# Nanobody mutations against a bacterial glutaredoxin

The surface that the nanobody covered on this bacterial glutaredoxin ran from a strand near the N-terminus across neighboring loops and helices. It offered a mixture of acidic, aliphatic and aromatic side chains.

Target sequence: MTPPQSRGIIWHTPAGYIEEVAVGLLSAEDREYLAREFQEKLKAEVVLHFFRDGDEASEVTQQILEELEGLDPRITVRRHSFPQDEDSVKRFAIDKAPAIVVARVDRDFGIRFYGMPTGYEFSSLVEDVIDVSRGEVDLPRDVLEELQELDSDVHIQVFVTPACPYCPRAVRTAHKFAMASDRITADMVMATDFNDLSTRYGITAVPHMVVNETTNFIGTLPEQQFLAEVLKGARSEPE

Starting nanobody (VHH): EVQLVESGGGVVQPGGSLRLSCVASRIPLRGHAMAWYRQTPGNQRDWLATIFPFFMILYADSVKGRFTVSRDNAKNTVYLQMNSLRPEDTALYYCRDEENGYWGQGTLVTVSS

The predicted pose of the binder on its target:
Amino acid sequence: MTPPQSRGIIWHTPAGYIEEVAVGLLSAEDREYLAREFQEKLKAEVVLHFFRDGDEASEVTQQILEELEGLDPRITVRRHSFPQDEDSVKRFAIDKAPAIVVARVDRDFGIRFYGMPTGYEFSSLVEDVIDVSRGEVDLPRDVLEELQELDSDVHIQVFVTPACPYCPRAVRTAHKFAMASDRITADMVMATDFNDLSTRYGITAVPHMVVNETTNFIGTLPEQQFLAEVLKGARSEPE
Amino acid sequence: EVQLVESGGGVVQPGGSLRLSCVASRIPLRGHAMAWYRQTPGNQRDWLATIFPFFMILYADSVKGRFTVSRDNAKNTVYLQMNSLRPEDTALYYCRDEENGYWGQGTLVTVSS
């Protein structure tokens, strides 16, 4: 296997070198660190709607979420069977598993994770829990104003891999946009867990953003430039 | 200037154990994926294992079950525990910061009877 690239270009995991993802328990140090962060920062209860099937990726994701739930009583995991729990699957518009919806009891912000939130993306999940609990996002005022003026629905898919160090910035930016606008749904998509979908969109480097299933851009961008690319995708007419 | 410094290499008999250390300076280890590689003369560097900021550790098949990676964020250090060593484990061992692409200078492990 070739080492991961530092600029967000991926190498697909080759057979023969990485045949097992070893997911361990949080270390005592990490558990204390995260518990303190949550104790200090969480406000409202966060509900993690977890959609699972019978596959190993769902088992790994369940273990991760159980660890997270145990860190603070304001974090609750609600499990749903995919695709059998049809009402929940339809309500949250879930189309693949494992899936995580990061929500408040009374509000879905449009934040989704598809696939195992491993590697660098566990940090994305932690930060999203904090943002959702607090109900606030750290975005420049001009970006917030433009997001409030959206007049059409926007779906952002951010394709990532676990080893991509630049990918969390893109995931977090998209998720902040979803929090700031009821018209935006934003997905982290773990490309290594959804090979057919990744092939359909021609994913060869990460982070790779797909807007409204048609418009693409690749790489890390400052928030204003990220928004400009999203708006191009939102304005483009399907052919 | 960012530095990664490996240590703990040496000569050991087959079946023996060694623990390698990789100390990072000028960057915090916390939040970075760190990896171990090894190289024999005339060959490319072979990936052995990667430890991510949380939960996830990946191992190459050739070392799974014999090698263990761990980290100590307070000491800014990553470890490679090598057990049941074999002559084919003889190599120069490197750590790498996978986020930034920095390499250490390597530490030599020789496994011979």
């Amino acid at each position: 296997m070739t080492p991961p690239q530092s600029r967000g270009i991926i190498w697909h995991t080759p057979a023969g070198y990485i045949e097992e993802v070893a997911v361990g328990l949080l270390s005592a140090e990490d558990r204390e660190y995260l518990a303190r962060e949550f104790q200090e920062k969480l406000k409202a209860e966060v509900v993690l709607h977890f959609f699972r099937d019978g596959d190993e990726a769902s088992e790994v994701t369940q273990q991760i979420l159980e660890e997270l739930e145990g860190l603070d009583p304001r974090i609750t995991v609600r499990r749903h069977s995919f695709p059998q729990d049809e009402d929940s699957v339809k309500r949250f518009a879930i189309d693949k598993a494992p899936a995580i919806v990061v929500a408040r009891v009374d509000r879905d912000f449009g934040i989704r994770f598809y696939g195992m939130p491993t590697g660098y993306e566990f940090s994305s999940l932690v930060e999203d829990v904090i943002d959702v609990s607090r109900g606030e996002v750290d975005l420049p005022r001009d970006v917030l104003e433009e997001l409030q003026e959206l007049d059409s629905d926007v779906h952002i898919q951010v394709f990532v891999t676990p080893a991509c160090p630049y990918c969390p910035r893109a995931v977090r930016t998209a998720h902040k946009f979803a929090m700031a606008s009821d018209r935006i749904t934003a997905d982290m998509v773990m490309a290594t867990d959804f090979n057919d979908l990744s092939t359909r969109y021609g994913i060869t480097a990460v982070p790779h953003m797909v807007v409204n299933e048609t418009t693409n851009f690749i790489g890390t961008l400052p928030e204003q430039q990220f928004l400009a690319e999203v708006l191009k995708g939102a304005r483009s007419e399907p052919e | 200037e960012v530095q990664l410094v490996e240590s703990g290499g040496g000569v050991v008999q087959p079946g023996g154990s060694l623990r390698l250390s990789c100390v990072a300076s000028r960057i915090p280890l916390r939040g970075h994926a760190m990896a171990w590689y090894r190289q024999t003369p005339g060959n490319q560097r072979d990936w052995l294992a990667t430890i991510f900021p949380f939960f996830m550790i990946l191992y190459a098949d050739s070392v799974k079950g014999r090698f263990t990676v761990s980290r100590d964020n307070a000491k800014n250090t990553v470890y490679l525990q090598m057990n049941s060593l074999r002559p084919e484990d003889t190599a120069l061992y490197y750590c790498r910061d996978e986020e930034n692409g920095y390499w250490g200078q390597g530490t030599l492990v020789t496994v011979s009877s």

All structures and binding outcomes here were computed from models of the complex, and none was measured. Residues are numbered sequentially along each chain, without an antibody numbering scheme. Each mutant was made from the running best and compared with it, beginning with the starting nanobody, which could not be placed reliably on the target.

## F55K

The predicted call on F55K was worse binding. This CDR2 mutation exchanged an aromatic ring for a flexible, positively charged chain. Neither version had a dependable pose, so no contact could account for the result, and the mutation was dropped.

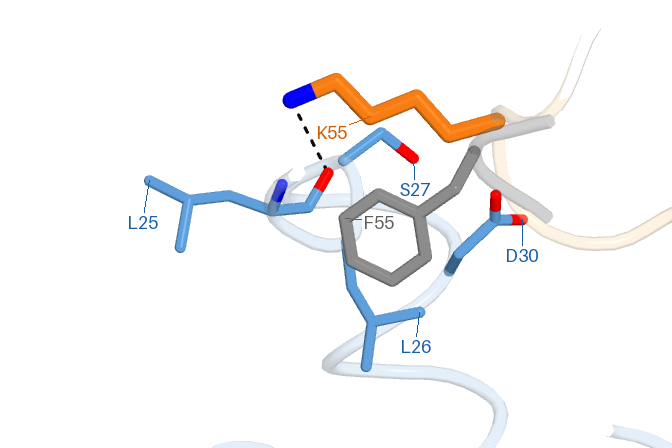
F55K is shown with the old binder laid onto the new pose, the old side chain in gray, the new one in orange and target L25, L26, S27 and D30 in blue. The close-ups each come from a single predicted structure, whose polar contacts are dashed; the text follows the consensus of the predictions, so the two can differ.

## F54N

Taken on its own, F54N appeared to disfavor binding in the models. A small polar amide replaced the adjacent CDR2 phenylalanine. The loss of aromatic surface may have mattered, but the placement was too uncertain to tell, and F54 stayed.

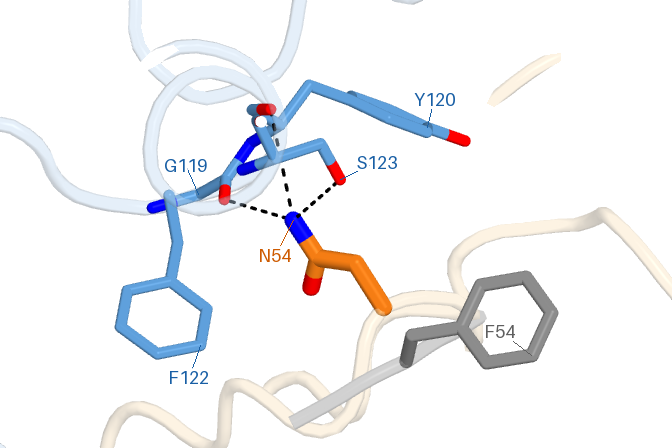
F54N is shown near target G119, Y120, F122 and S123, with the old binder laid onto the new pose.

## F55R

With F55R in the binder, the complex was predicted to be less stable. There was again no trustworthy pose. Arginine and lysine had now both fared worse than phenylalanine, suggesting that position 55 preferred a hydrophobic side chain to a positive one. The running best was unchanged.

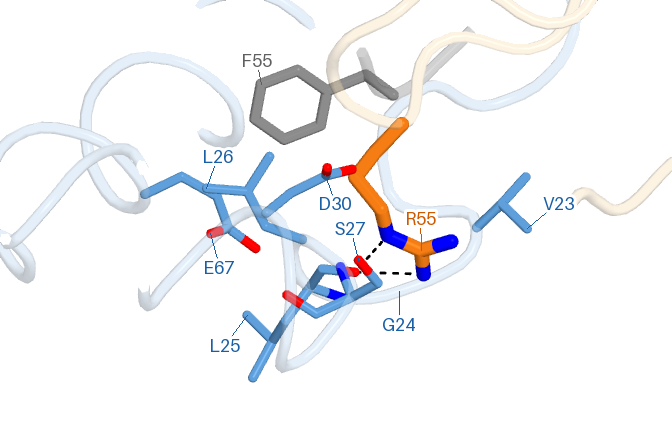
F55R is shown beside target G24, L25, L26, D30 and E67.

## I57T

For I57T, the computed call was about even. Threonine kept the branching of this CDR2 isoleucine while being smaller and more polar. The position seemed to tolerate that, though its contacts could not be assigned, and the mutation was not carried forward.

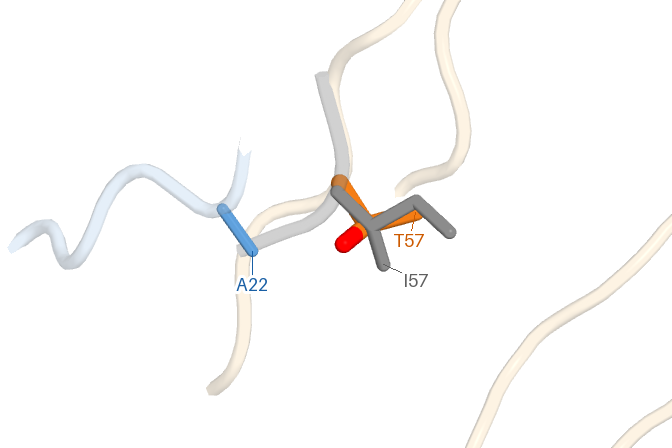
I57T is shown next to target A22.

## F52P

By itself, F52P appeared to weaken predicted binding. Proline removed both a ring and a backbone amide hydrogen from CDR2, and it restricts the shapes a loop can take. Without a settled pose these effects could not be separated. F52 was retained.

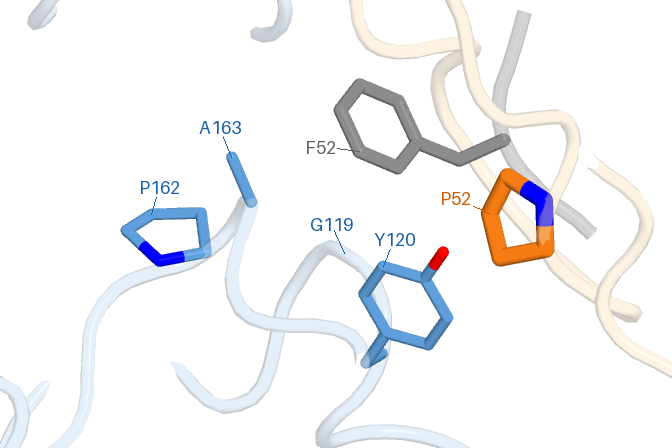
F52P is shown with target G119, Y120, P162 and A163.

## Y59W

A binder carrying Y59W was expected to form a complex about as stable as before. The larger aromatic group at the end of CDR2 brought no evident benefit, the placement remained unresolved, and Y59 stayed.

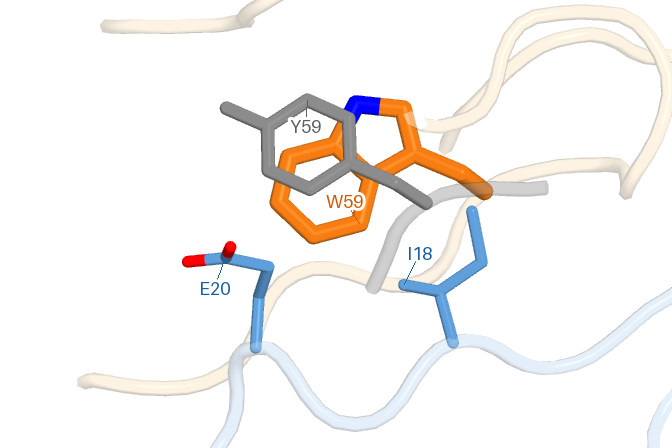
Y59W is shown alongside target I18 and E20.

## F52I/F54R

The prediction for F52I/F54R was worse binding. CDR2 gave up two rings for a branched aliphatic group and a positive charge. No reliable contacts were available, and either mutation could have been responsible. Neither was kept.

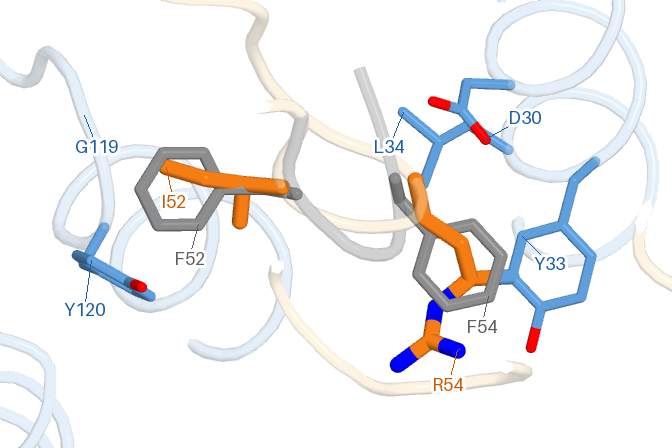
F52I/F54R is shown near target D30, Y33, L34, G119 and Y120, with the old binder laid onto the new pose.

## R30P

Modeled alone, R30P appeared to disfavor binding. It took a positive charge out of CDR1 and constrained the backbone. Either could have been costly, but the pose was still too uncertain to say, and the starting nanobody remained the running best.

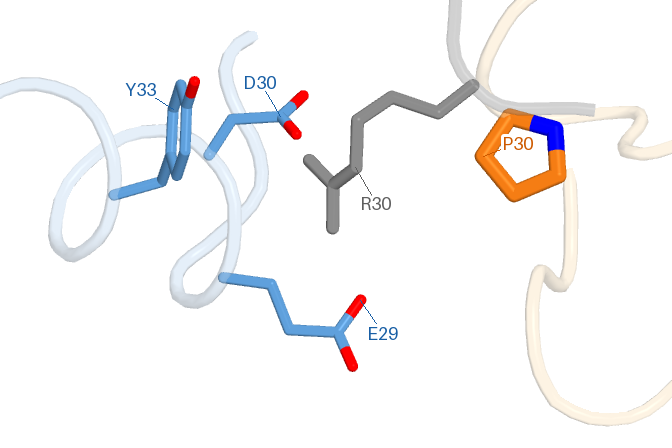
R30P is shown with target E29, D30 and Y33.

## F54Y/E99D

Once the binder acquired F54Y/E99D, the complex was predicted to be more stable, and this mutant became the running best. Unlike its parent, it had a well-defined pose. Binder Y54 lay against target L26, D30, L34 and F122, while D99 in CDR3 touched target Y120 and hydrogen-bonded to it.

Tyrosine keeps a ring and adds a hydroxyl, which plausibly suited a hydrophobic patch with an acidic edge. Aspartate holds its carboxylate on a shorter arm than glutamate, perhaps a better reach for target Y120. The mutations arrived together, so neither could be credited alone.

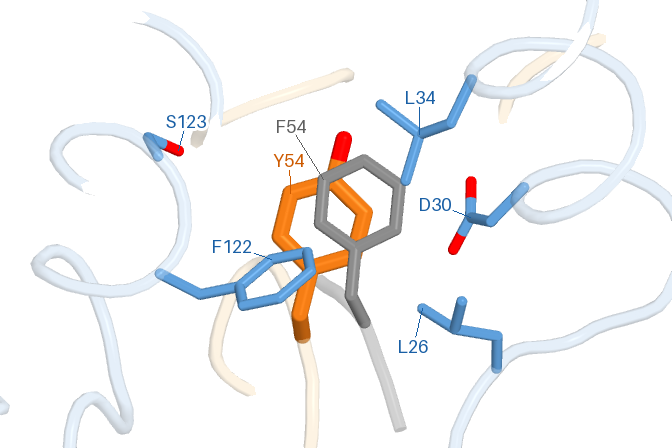
F54Y is shown among target L26, D30, L34, F122 and S123.

## A33G

Taken on its own, A33G appeared to favor binding in the models, and it was carried forward. In CDR1, A33 had rested against target Y120 and made a backbone hydrogen bond to it, whereas glycine only grazed that residue. The hydrogen bond from binder N73 to target D30 also disappeared, as did the contact of binder A74 with target E29.

These losses did not explain the gain. Glycine may have relieved crowding or allowed the loop to settle differently.

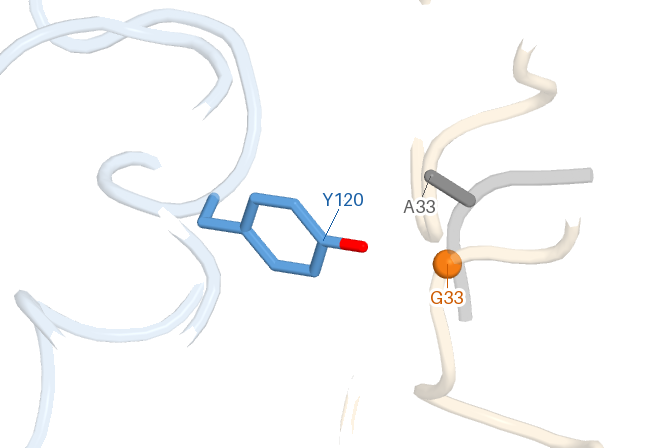
A33G is shown beside target Y120.

## T50I/F52T

With T50I/F52T, the complex was predicted to be far more stable, and both CDR2 mutations joined the running best. T50 had made no consistent contact, but I50 reached target A163. F52 had lain against target G119, Y120 and A163, and the smaller T52 kept G119 and A163.

The surrounding interface shifted too. Binder Y54 gained a backbone-to-backbone hydrogen bond with target G119, binder F55 met target T118, and binder L58 met target E19. Binder Y54, F55 and M56 lost touch with target L34, E67 and G119, respectively. Less bulk at 52 may have let CDR2 seat closer while isoleucine supplied hydrophobic contact nearby, although neither mutation was tested alone. Shrinking 52 was evidently no guarantee, given F52P.

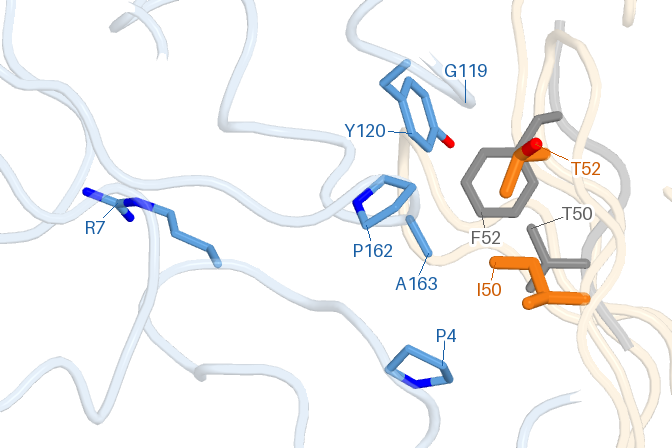
T50I/F52T is shown with target G119, Y120, P162 and A163.

## F55V

The computed call on F55V was far worse binding. Binder F55 had nestled among target G24, L25, L26, I64, T118 and F122, while valine merely brushed L25. The backbone bond between binder Y54 and target G119 was lost, along with the contacts of binder T52 with target A163 and binder M56 with target V21.

New contacts from binder W47 to target P14 and binder T52 to target Y120 did not compensate. Valine was probably too short to fill the pocket, so hydrophobicity alone seemed insufficient. F55 stayed.

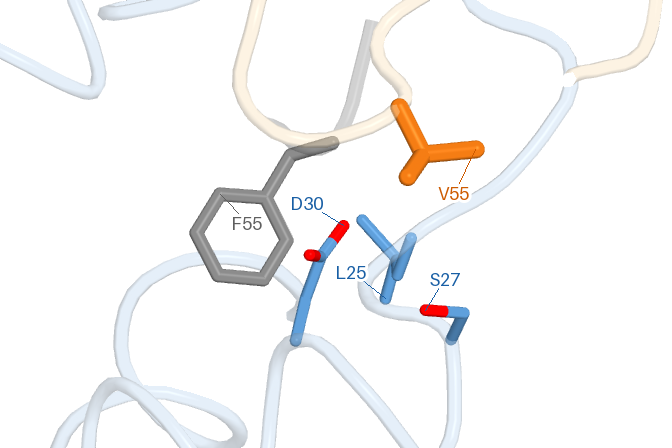
F55V is shown near target L25, S27 and D30, with the old binder laid onto the new pose.

## R30Y/T52L

Taken as a pair, R30Y/T52L appeared to weaken predicted binding greatly and was discarded. Binder R30 had formed salt bridges with target E29 and D30 and leaned on E29 and Y33. Tyrosine touched the same residues and hydrogen-bonded to D30, but could not pair with their charges. Binder L52 kept the contacts of threonine and added target Y120 and P162.

Elsewhere, binder W47 gained target P14, binder K64 lost target E20, and binder A74 lost a backbone hydrogen bond to target E29. Binder D72 also ceased to sit near the like charge of E29. The missing salt bridges, renewed bulk at 52, or both could have caused the decline.

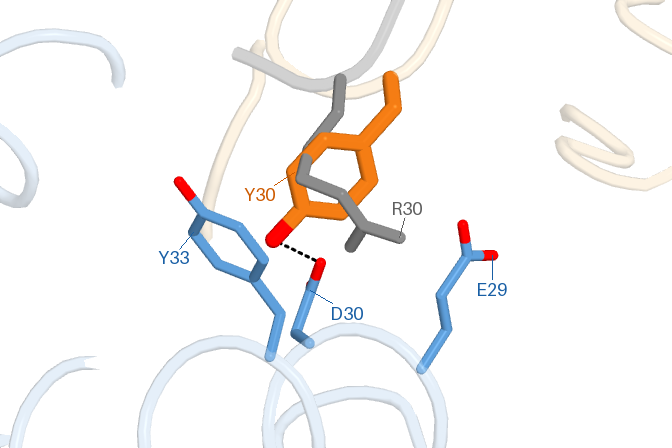
R30Y is shown against target E29, D30 and Y33.

## P53L/F55W

With P53L/F55W in CDR2, the complex was expected to be far less stable. Binder P53 had rested on target Y120, and F55 had occupied the pocket around target L26, I64 and F122. The mutant could no longer be positioned reliably. Tryptophan may have been too large, or the loop may have needed proline to hold its shape. Neither mutation was kept.

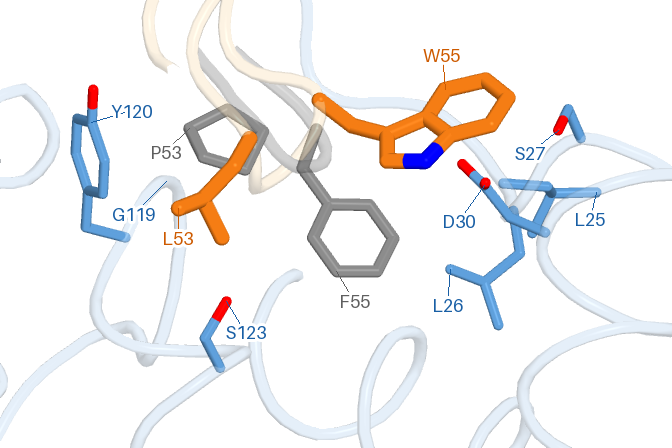
P53L/F55W is shown near target L25, L26, D30, G119 and Y120, with the mutant laid onto the earlier design's pose.

## M56Y

For M56Y, the predicted call was better binding, and it became the running best. This CDR2 methionine had touched target V21, T118 and P162. Tyrosine kept V21 and P162, gave up T118, and both lay against target E19 and hydrogen-bonded to it. Binder A74 lost its backbone hydrogen bond to target E29. The ring probably preserved hydrophobic contact while its hydroxyl offered the nearby acid a donor that methionine lacks.

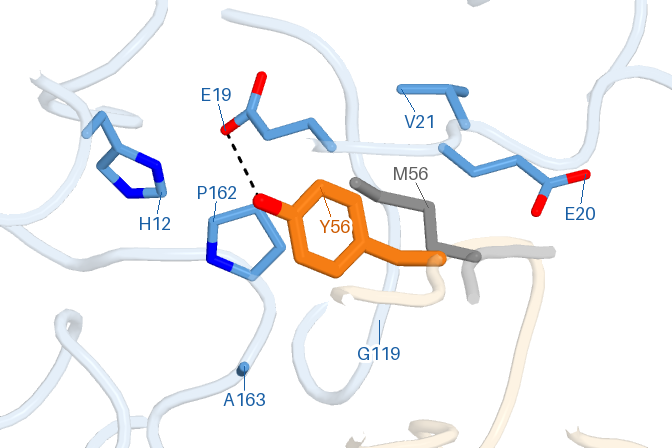
M56Y is shown with target E19, E20, V21, G119 and P162.

## A33G/T50I/F52T/F54Y/M56Y/E99D

The best design overall combined these mutations. It had a confidently modeled interface and was predicted to bind far better than the starting nanobody.

Final sequence: EVQLVESGGGVVQPGGSLRLSCVASRIPLRGHGMAWYRQTPGNQRDWLAIITPYFYILYADSVKGRFTVSRDNAKNTVYLQMNSLRPEDTALYYCRDEDNGYWGQGTLVTVSS

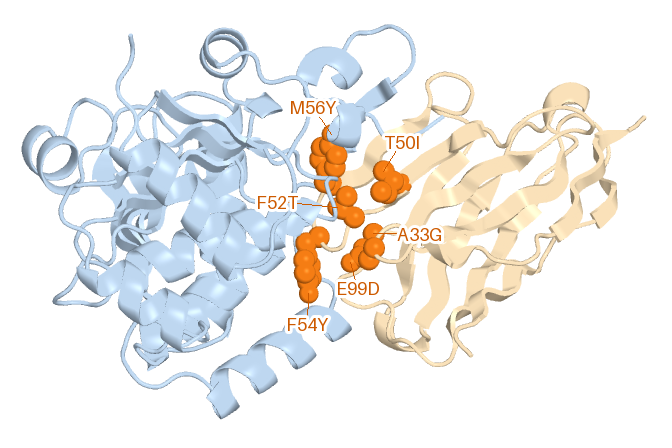
The whole final complex is shown with the target in pale blue, the binder in pale orange and the side chains that differ from the start as orange spheres.

## What the predictions favored

CDR2 and the framework just after it carried most of the final interface. The backbones of binder F55, I57, Y59 and D61 hydrogen-bonded to those of target A22, E20, I18 and G16, respectively, like neighboring strands of a sheet. This reliance on backbone may explain why I57T and Y59W made little difference, though both preceded a reliable pose.

The predictions favored three consecutive aromatic residues in the binder. F55 filled the pocket of target L26, I64, T118 and F122, Y54 covered target L26, D30 and F122, and Y56 combined hydrophobic contact with a hydrogen bond to target E19. They also favored a hydrophobic I50 paired with a small T52 beside target A163, and a positive R30 facing target D30. Binder P53, D99 and G33 gathered around target Y120, with the backbone hydrogen bond from position 33 present again in the final model.

The changes to avoid, on these predictions, were a positive or short side chain at binder position 55, asparagine at 54, and proline at 30 or 52. F52I/F54R, R30Y/T52L and P53L/F55W were also disfavored, but only as pairs, with the share of each mutation unknown.